The starting design is a 65-residue minibinder that lays two helices against the strands and loops of its target, a DUF4274 domain-containing protein.

Target sequence: MSSADFIFLDGYENAEFDIQAFCASLRDRYSGVIIREENDHEKAYRLLWDYQSPEVSVEGALNRKNDVFVINYFDSKNRLQDYAAYILWLREWFPSDQKVLFCDEGYTKIFPLPHDISTKEIEMKLHNEEKK

Starting design: HISKEEYDRQLSAFIKVLEAMVKDLKEELEERAKNGEFDEKSKKLFEKLVRYQKNIAENKARIAQ

Here is the predicted structure of the unmutated complex.
């Protein structure tokens, strides 16, 4: 059964986030991505996206407070490298001076994503968890 | 190095994220049940709900230790 991974701001609520710029960047990165905006303020998700191609499959969400990305699904032919690049791209949408954490759904793997983290560093942290 | 206090604070923040998602999952499942939608999507949502509730309980127990 597939589980989600999370990228979240540590200690901030109601972070400022340019939704329209993010959606434009999503479309540039994944041509043909399906994006759903949730306008009901009682819902915890603000934005959902789903992209399917032979090269990569992505399903994700942004929460209403703009402080959490949910990675519901990610797969590709070169998964470790591509997933690390995707994680870094998501991190870059959060302010560079803010503490950001990556964790799995069970909170058994957690590590910081400082603004200057490299994709190689992310790959190493992901790789160690896959050996488990 | 991260202190137990900081670890617990970060984990508490993550638990709140999961709790918000549980609330949404419950509401969506209730709406789908009202509409007679008991399809594969509803089954997947229910499995996610159960999994998130288990994760919340386990992580709350870690803080209590």
């Amino acid at each position: 059964m597939s589980s989600a991974d999370f990228i979240f701001l540590d200690g901030y609520e109601n972070a400022e986030f340019d939704i329209q710029a993010f959606c434009a960047s999503l479309r540039d990165r994944y041509s043909g991505v399906i994006i759903r905006e949730e306008n009901d303020h009682e819902k915890a998700y603000r934005l959902l996206w789903d992209y399917q191609s032979p090269e990569v499959s992505v399903e994700g969400a942004l929460n209403r407070k703009n402080d959490v990305f949910v990675i519901n699904y990610f797969d590709s032919k070169n998964r470790l490298q591509d997933y690390a690049a995707y994680i870094l791209w998501l991190r870059e949408w959060f302010p560079s001076d803010q503490k950001v954490l990556f964790c799995d759904e069970g909170y058994t793997k957690i590590f910081p994503l400082p603004h200057d983290i490299s994709t190689k560093e992310i790959e190493m942290k992901l790789h160690n968890e896959e050996k488990k | 190095h991260i202190s137990k206090e900081e670890y617990d604070r970060q984990l508490s923040a993550f638990i709140k994220v999961l709790e918000a998602m549980v609330k949404d999952l419950k509401e969506e499942l209730e709406e789908r049940a009202k509409n007679g939608e008991f399809d594969e999507k509803s089954k997947k949502l229910f499995e996610k709900l159960v999994r998130y509730q288990k994760n919340i309980a386990e992580n709350k127990a870690r803080i209590a230790q």

The first helix supplies most of the interface. Its Phe14, Val17, Leu18 and Met21 gather around target Phe6, while its Tyr7 and Leu11 rest on target Tyr107. Polar contacts flank this patch: binder Glu6, Arg9 and Gln10 face target Asp10 and Lys99 at one end, and binder Asp24 and Glu27 meet target Lys43 at the other. From the second helix, Arg51, Tyr52 and Asn55 converge on target Glu105. All structures and effects on binding described here are computational predictions, and none has been measured.

The first trial introduces p.Phe46Tyr, which, from what the model says, likely has no effect on binding. Neither ring at this second-helix position keeps up a contact with the target, so the added hydroxyl has no evident partner there. The starting design is retained.

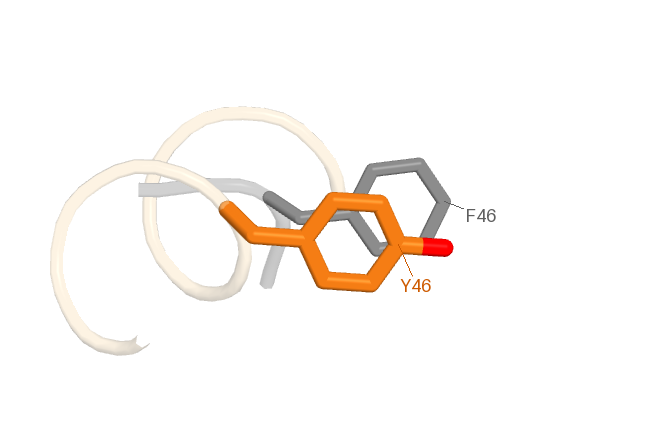
The site of p.Phe46Tyr, with the old side chain in gray and the new in orange; target residues, blue in close-ups, are too distant to appear. These views use one predicted model apiece and draw its polar contacts as dashes; a bond that most other predictions lack is treated as absent in the text.

Adding p.Asn55His to the binder should make binding tighter. Asn55 lies against target Glu105 and hydrogen-bonds to its backbone. Histidine also hydrogen-bonds to Glu105 and extends the packing to target Gly106, suggesting that a polar ring covers this loop better than a small amide. Although binder Met21 loses touch with target Val70, the variant becomes the best design so far.

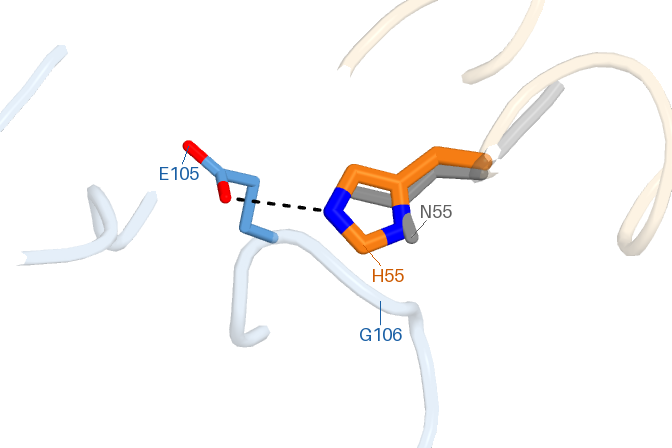
The p.Asn55His mutation beside target Glu105 and Gly106.

The next trial tests p.Glu6Trp, and predicted affinity worsens sharply. Glu6 forms a salt bridge with target Lys99, despite lying near the like charge of target Asp10. Tryptophan hydrogen-bonds to Asp10 and packs against it, Lys99 and Leu101. These gains may not repay the loss of the charge pair at a largely polar edge, and the mutation is dropped.

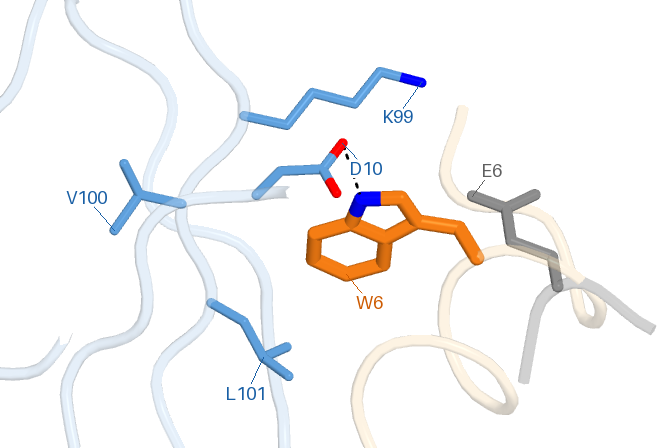
The p.Glu6Trp mutation with target Asp10, Lys99 and Leu101.

With p.Val17Leu + p.Lys48Ser, the binder is predicted to hold the target about as tightly. Leu17 adds target Phe8 and Tyr12 to valine's partners, Phe6 and Val68, while Ser48 gives up a glancing contact with target Asn72. The pose shifts, however, separating binder Gln10 from target Asp10 and binder Met21 from target Tyr45. Gains and losses may cancel, and neither mutation is kept.

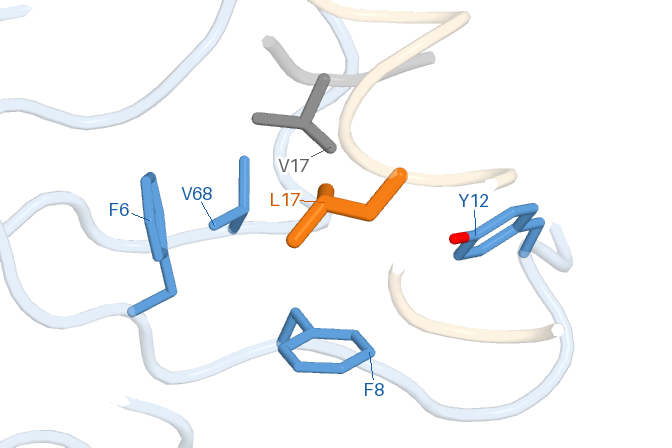
The p.Val17Leu mutation among target Phe6, Phe8, Tyr12 and Val68.

The model suggests that p.Glu27Gln leaves affinity about where it was. The neutral amide only grazes target Lys43, with which glutamate forms a salt bridge, so this peripheral charge pair seems to contribute little. Glu27 stays.

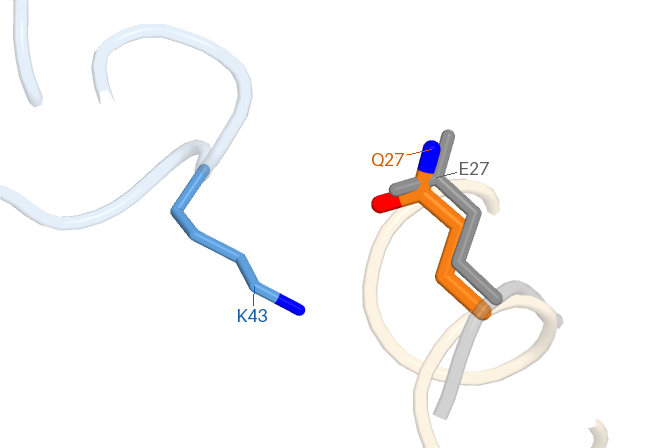
The p.Glu27Gln mutation near target Lys43.

According to the model, p.Leu11Phe likely diminishes binding greatly. Both side chains rest on target Tyr107, while binder Arg62 loses its hydrogen bond to that residue's backbone. The contacts do not clearly explain so large a penalty. Leucine is retained.

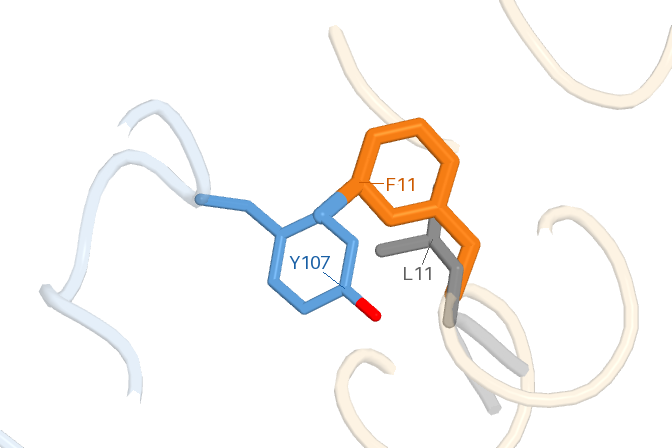
The p.Leu11Phe mutation against target Tyr107.

Introducing p.Gln10Ile + p.Arg51Gln is expected to make binding much weaker. In the best design so far, Gln10 hydrogen-bonds to target Asp10 and Arg51 forms a salt bridge with target Glu105. The new side chains cannot reproduce those interactions, and the model cannot place the variant reliably. The pair is discarded, with neither mutation's share of the loss established.

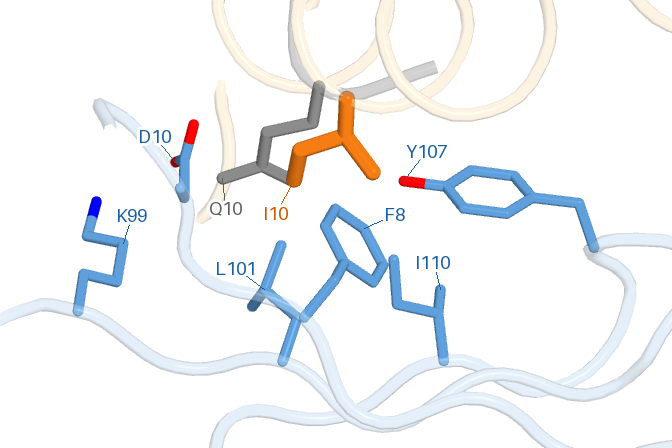
The p.Gln10Ile mutation, superimposed on the earlier design's pose, near target Asp10, Lys99 and Leu101.

With p.Ile2Val + p.Tyr52Phe, the modelled binder appears to bind more tightly. Position 2 lies in a loop and has no lasting target contact in either form. Phe52 still packs against target Glu105 but lacks the hydrogen bond that tyrosine makes to it. A plain ring may suffice where binder Arg51 and His55 already provide polar partners, although the trial does not separate the two mutations. Both are carried forward.

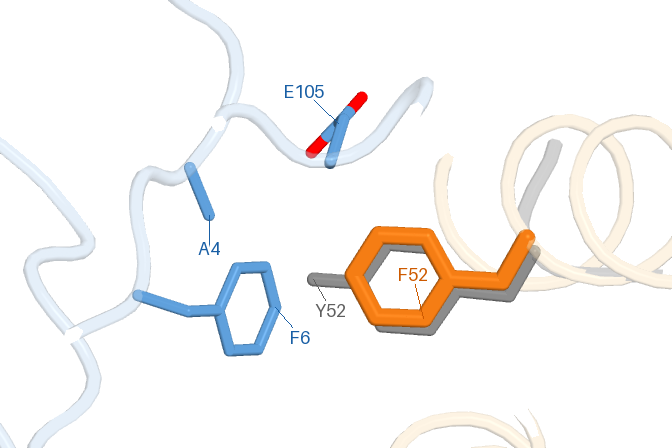
The p.Tyr52Phe mutation with target Ala4, Phe6 and Glu105.

Next comes p.Arg9His, for which computed affinity worsens. Arginine forms a salt bridge with target Asp10, whereas the shorter, mostly neutral histidine only brushes Asp10 and Gly11. Reach and positive charge probably both matter here, and Arg9 remains.

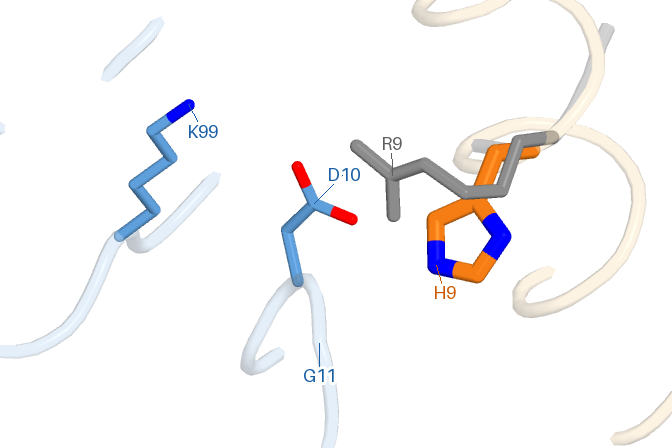
The p.Arg9His mutation near target Asp10, Gly11 and Lys99.

The model suggests that p.Phe14Arg + p.Val17Ala leaves affinity far lower than before. Phe14 sits among target Phe6, Cys103, Glu105 and Tyr107, and Val17 touches target Phe6 and Val68. No dependable arrangement emerges for the variant, which is rejected. Placing a charge in this largely hydrophobic patch while shrinking its neighbor plausibly disrupts the center of the interface.

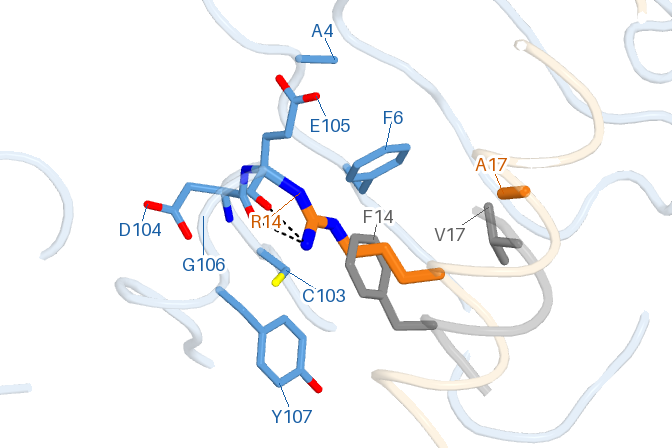
The p.Phe14Arg + p.Val17Ala pair with target Phe6, Cys103, Glu105 and Tyr107.

From what the model says, p.Arg62Ser likely has little effect on binding. By this stage Arg62 only skims target Gly106, Tyr107 and Thr108, so there seems little to lose when serine falls short of them. Binder Arg51 gains a hydrogen bond to the backbone of target Ser2, but the best design so far is unchanged.

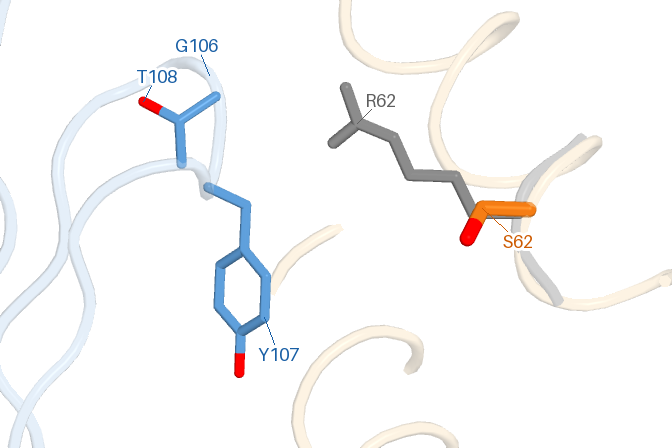
The p.Arg62Ser mutation beside target Gly106, Tyr107 and Thr108.

Adding p.Arg51His is expected to make binding far weaker. Arginine lies along target Glu105 and pairs with its charge, whereas histidine leaves it and touches target Met1. This single mutation points to the salt bridge as an important anchor for the second helix, and Arg51 is kept.

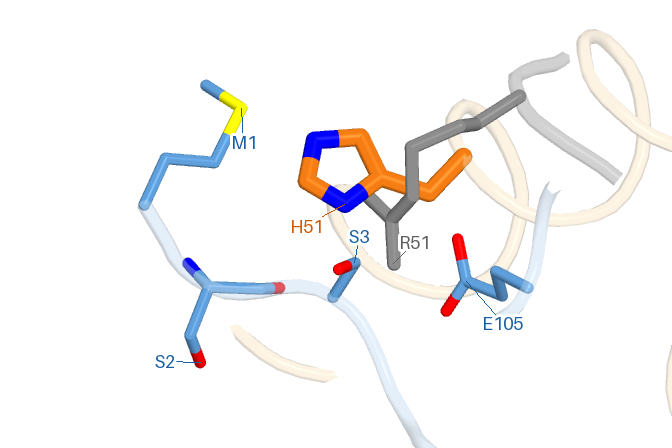
The p.Arg51His mutation with target Met1, Ser2, Ser3 and Glu105.

The following trial makes p.Met21Trp, and predicted affinity is maintained. Methionine contacts target Phe6 and Tyr45, while tryptophan trades Phe6 for Ala44, Ala61 and Val70. Binder Arg51 also loses its packing against target Glu105. The site appears to accommodate bulk without rewarding it, and the mutation is not adopted.

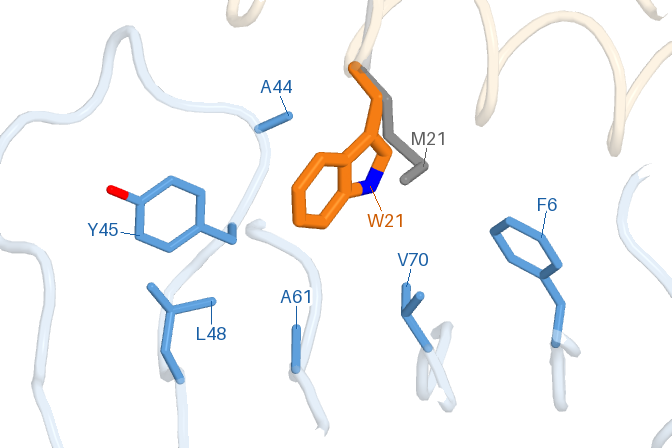
The p.Met21Trp mutation among target Phe6, Ala44, Tyr45, Ala61 and Val70.

With p.Asp24Ser, the binder appears in the model to bind less tightly. Aspartate rests on target Lys43 and Ala44 and hydrogen-bonds to the Ala44 backbone. Serine keeps only the packing against Ala44, which probably loosens the hold on this loop. Asp24 stays.

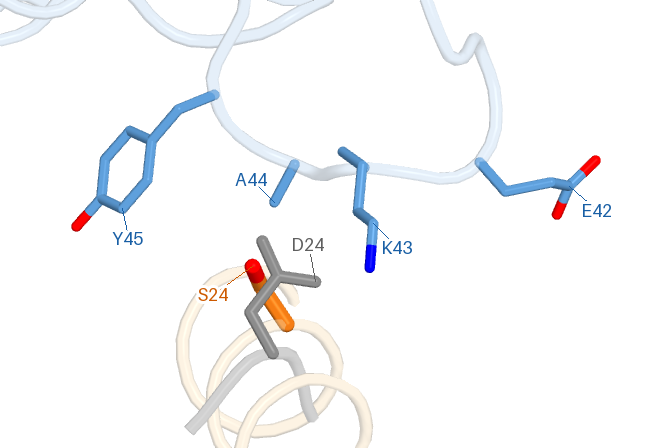
The p.Asp24Ser mutation beside target Glu42, Lys43, Ala44 and Tyr45.

The model suggests that p.Gln10Arg leaves affinity essentially unchanged. Arginine preserves the packing against target Asp10 and Leu101 and replaces the hydrogen bond to Asp10 with a salt bridge. It also approaches the positive charge of target Lys99, which may offset any benefit. Glutamine is retained.

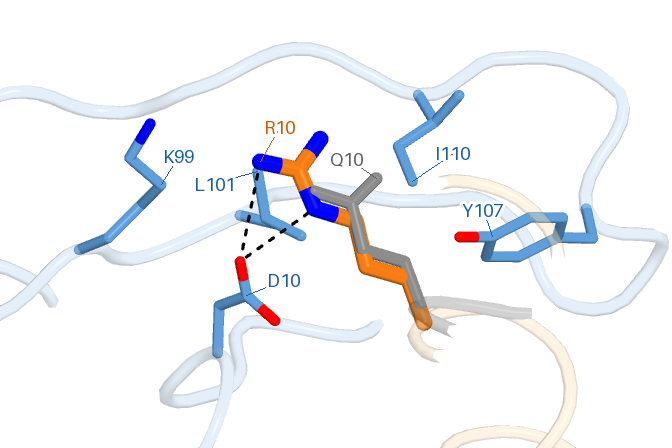
The p.Gln10Arg mutation with target Asp10, Lys99 and Leu101.

By the model's account, p.Leu11Tyr likely makes no difference to binding, and it is not kept. Tyrosine rests on target Tyr107 as leucine does, while packing is lost between binder Val17 and target Phe6 and between binder Arg51 and target Glu105. Ring size alone therefore seems unable to explain the earlier phenylalanine result, though the surrounding design has changed since then.

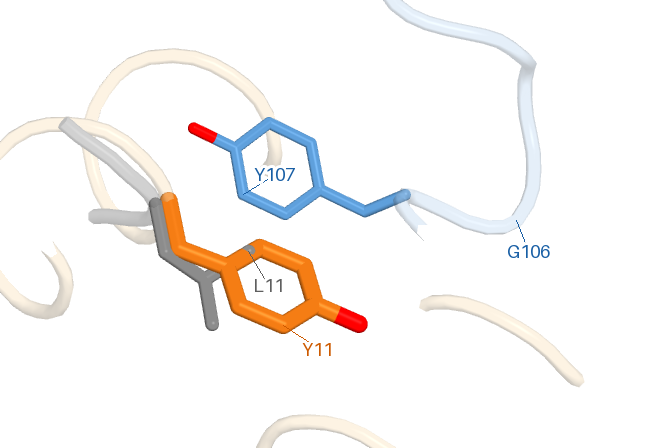
The p.Leu11Tyr mutation beside target Gly106 and Tyr107.

Introducing p.Gln10Tyr is predicted to make binding much weaker. Tyrosine leaves target Asp10, hydrogen-bonds to Lys99 and lies against Lys99, Leu101 and Ile110. Farther along the helix, binder Leu18 loses target Phe6, and binder Asp24 loses its bond to target Ala44. Unlike glutamine and arginine, which both engage Asp10, the ring may unsettle the helix's fit. The variant is discarded.

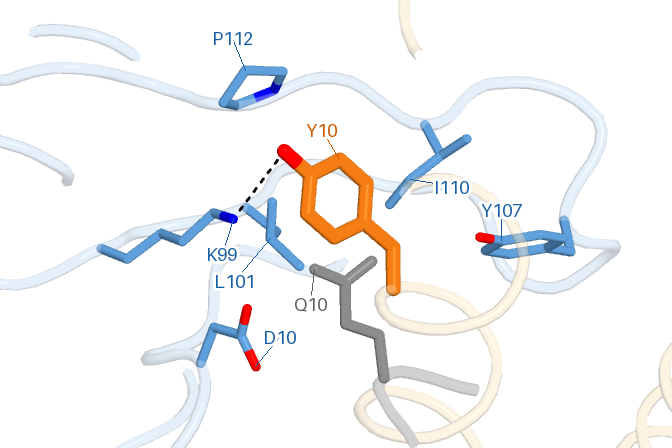
The p.Gln10Tyr mutation among target Asp10, Lys99, Leu101 and Ile110.

The next trial tests p.Met21Asp, and predicted affinity improves. Aspartate gives up methionine's contact with target Phe6 but stays against target Tyr45 and adds a hydrogen bond to it. Binder Asp24 loses its packing against target Ala44. Since tryptophan's broader packing brings no gain, a polar partner for Tyr45 seems more useful here than extra surface. This becomes the best design so far.

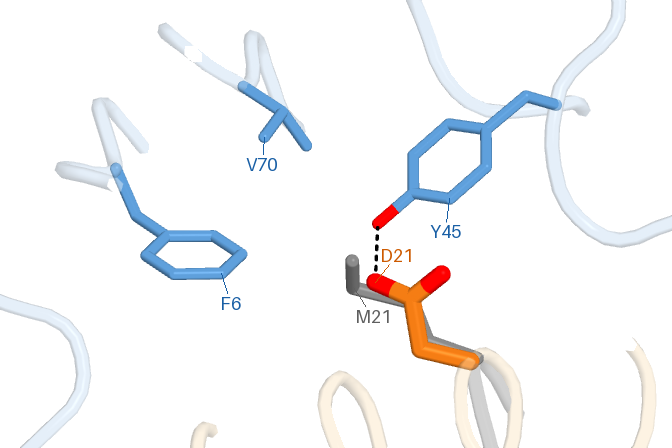
The p.Met21Asp mutation with target Phe6, Tyr45 and Val70.

With p.Tyr7Phe + p.Arg51Ser, the binder is predicted to bind far less tightly. Beforehand, Tyr7 rests on target Tyr107 and Arg51 pairs with target Glu105; afterward, the binder's placement is too uncertain to assign contacts. Loss of the salt bridge would agree with the other Arg51 variants, but a contribution from position 7 cannot be excluded. Neither mutation is kept.

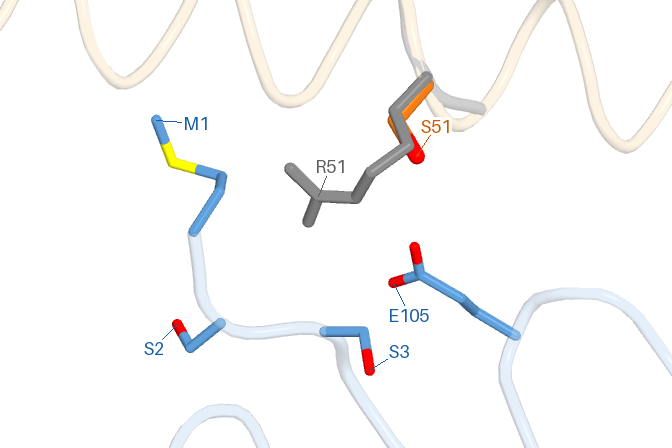
The p.Arg51Ser mutation, superimposed on the earlier design's pose, near target Met1, Ser2, Ser3 and Glu105.

The best design overall carries p.Ile2Val + p.Met21Asp + p.Tyr52Phe + p.Asn55His. It is predicted to bind far better than the starting design, and its interface is modelled with confidence.

Final design: HVSKEEYDRQLSAFIKVLEADVKDLKEELEERAKNGEFDEKSKKLFEKLVRFQKHIAENKARIAQ

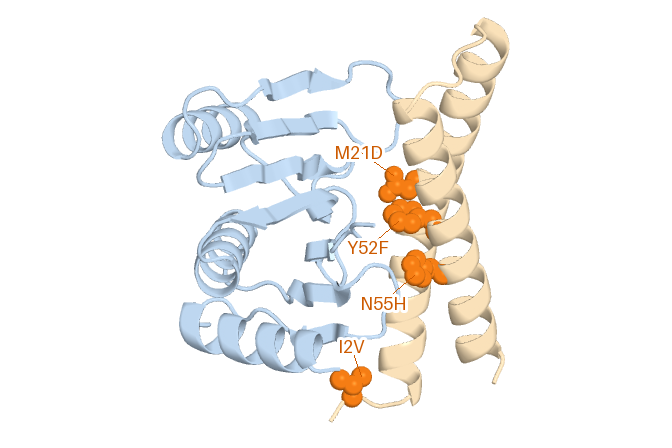
The final complex, with the target in pale blue, the binder in pale orange and side chains that differ from the start as orange spheres.

For this target, the predictions favor a hydrophobic center bordered by specific polar contacts. Binder Phe14, Val17, Leu18 and Phe52 cover target Phe6, and binder Tyr7 and Leu11 lie on target Tyr107. The target's Glu105 loop is best served by arginine at binder position 51 and histidine at 55. Target Asp10 favors arginine at binder position 9 and a flexible hydrogen-bond donor, glutamine or arginine, at 10, with binder Glu6 pairing with target Lys99 nearby. At the other end, aspartates at binder positions 21 and 24 hydrogen-bond to target Tyr45 and the Ala44 backbone.

The predictions disfavor replacing binder Arg51, shortening Arg9 or Asp24, or charging position 14 while shrinking 17. They also penalize tryptophan at 6, tyrosine at 10 and phenylalanine at 11, whereas positions 27, 46 and 62 tolerate the mutations tried. Around the edges of this interface, they favor a well-placed polar group over added bulk.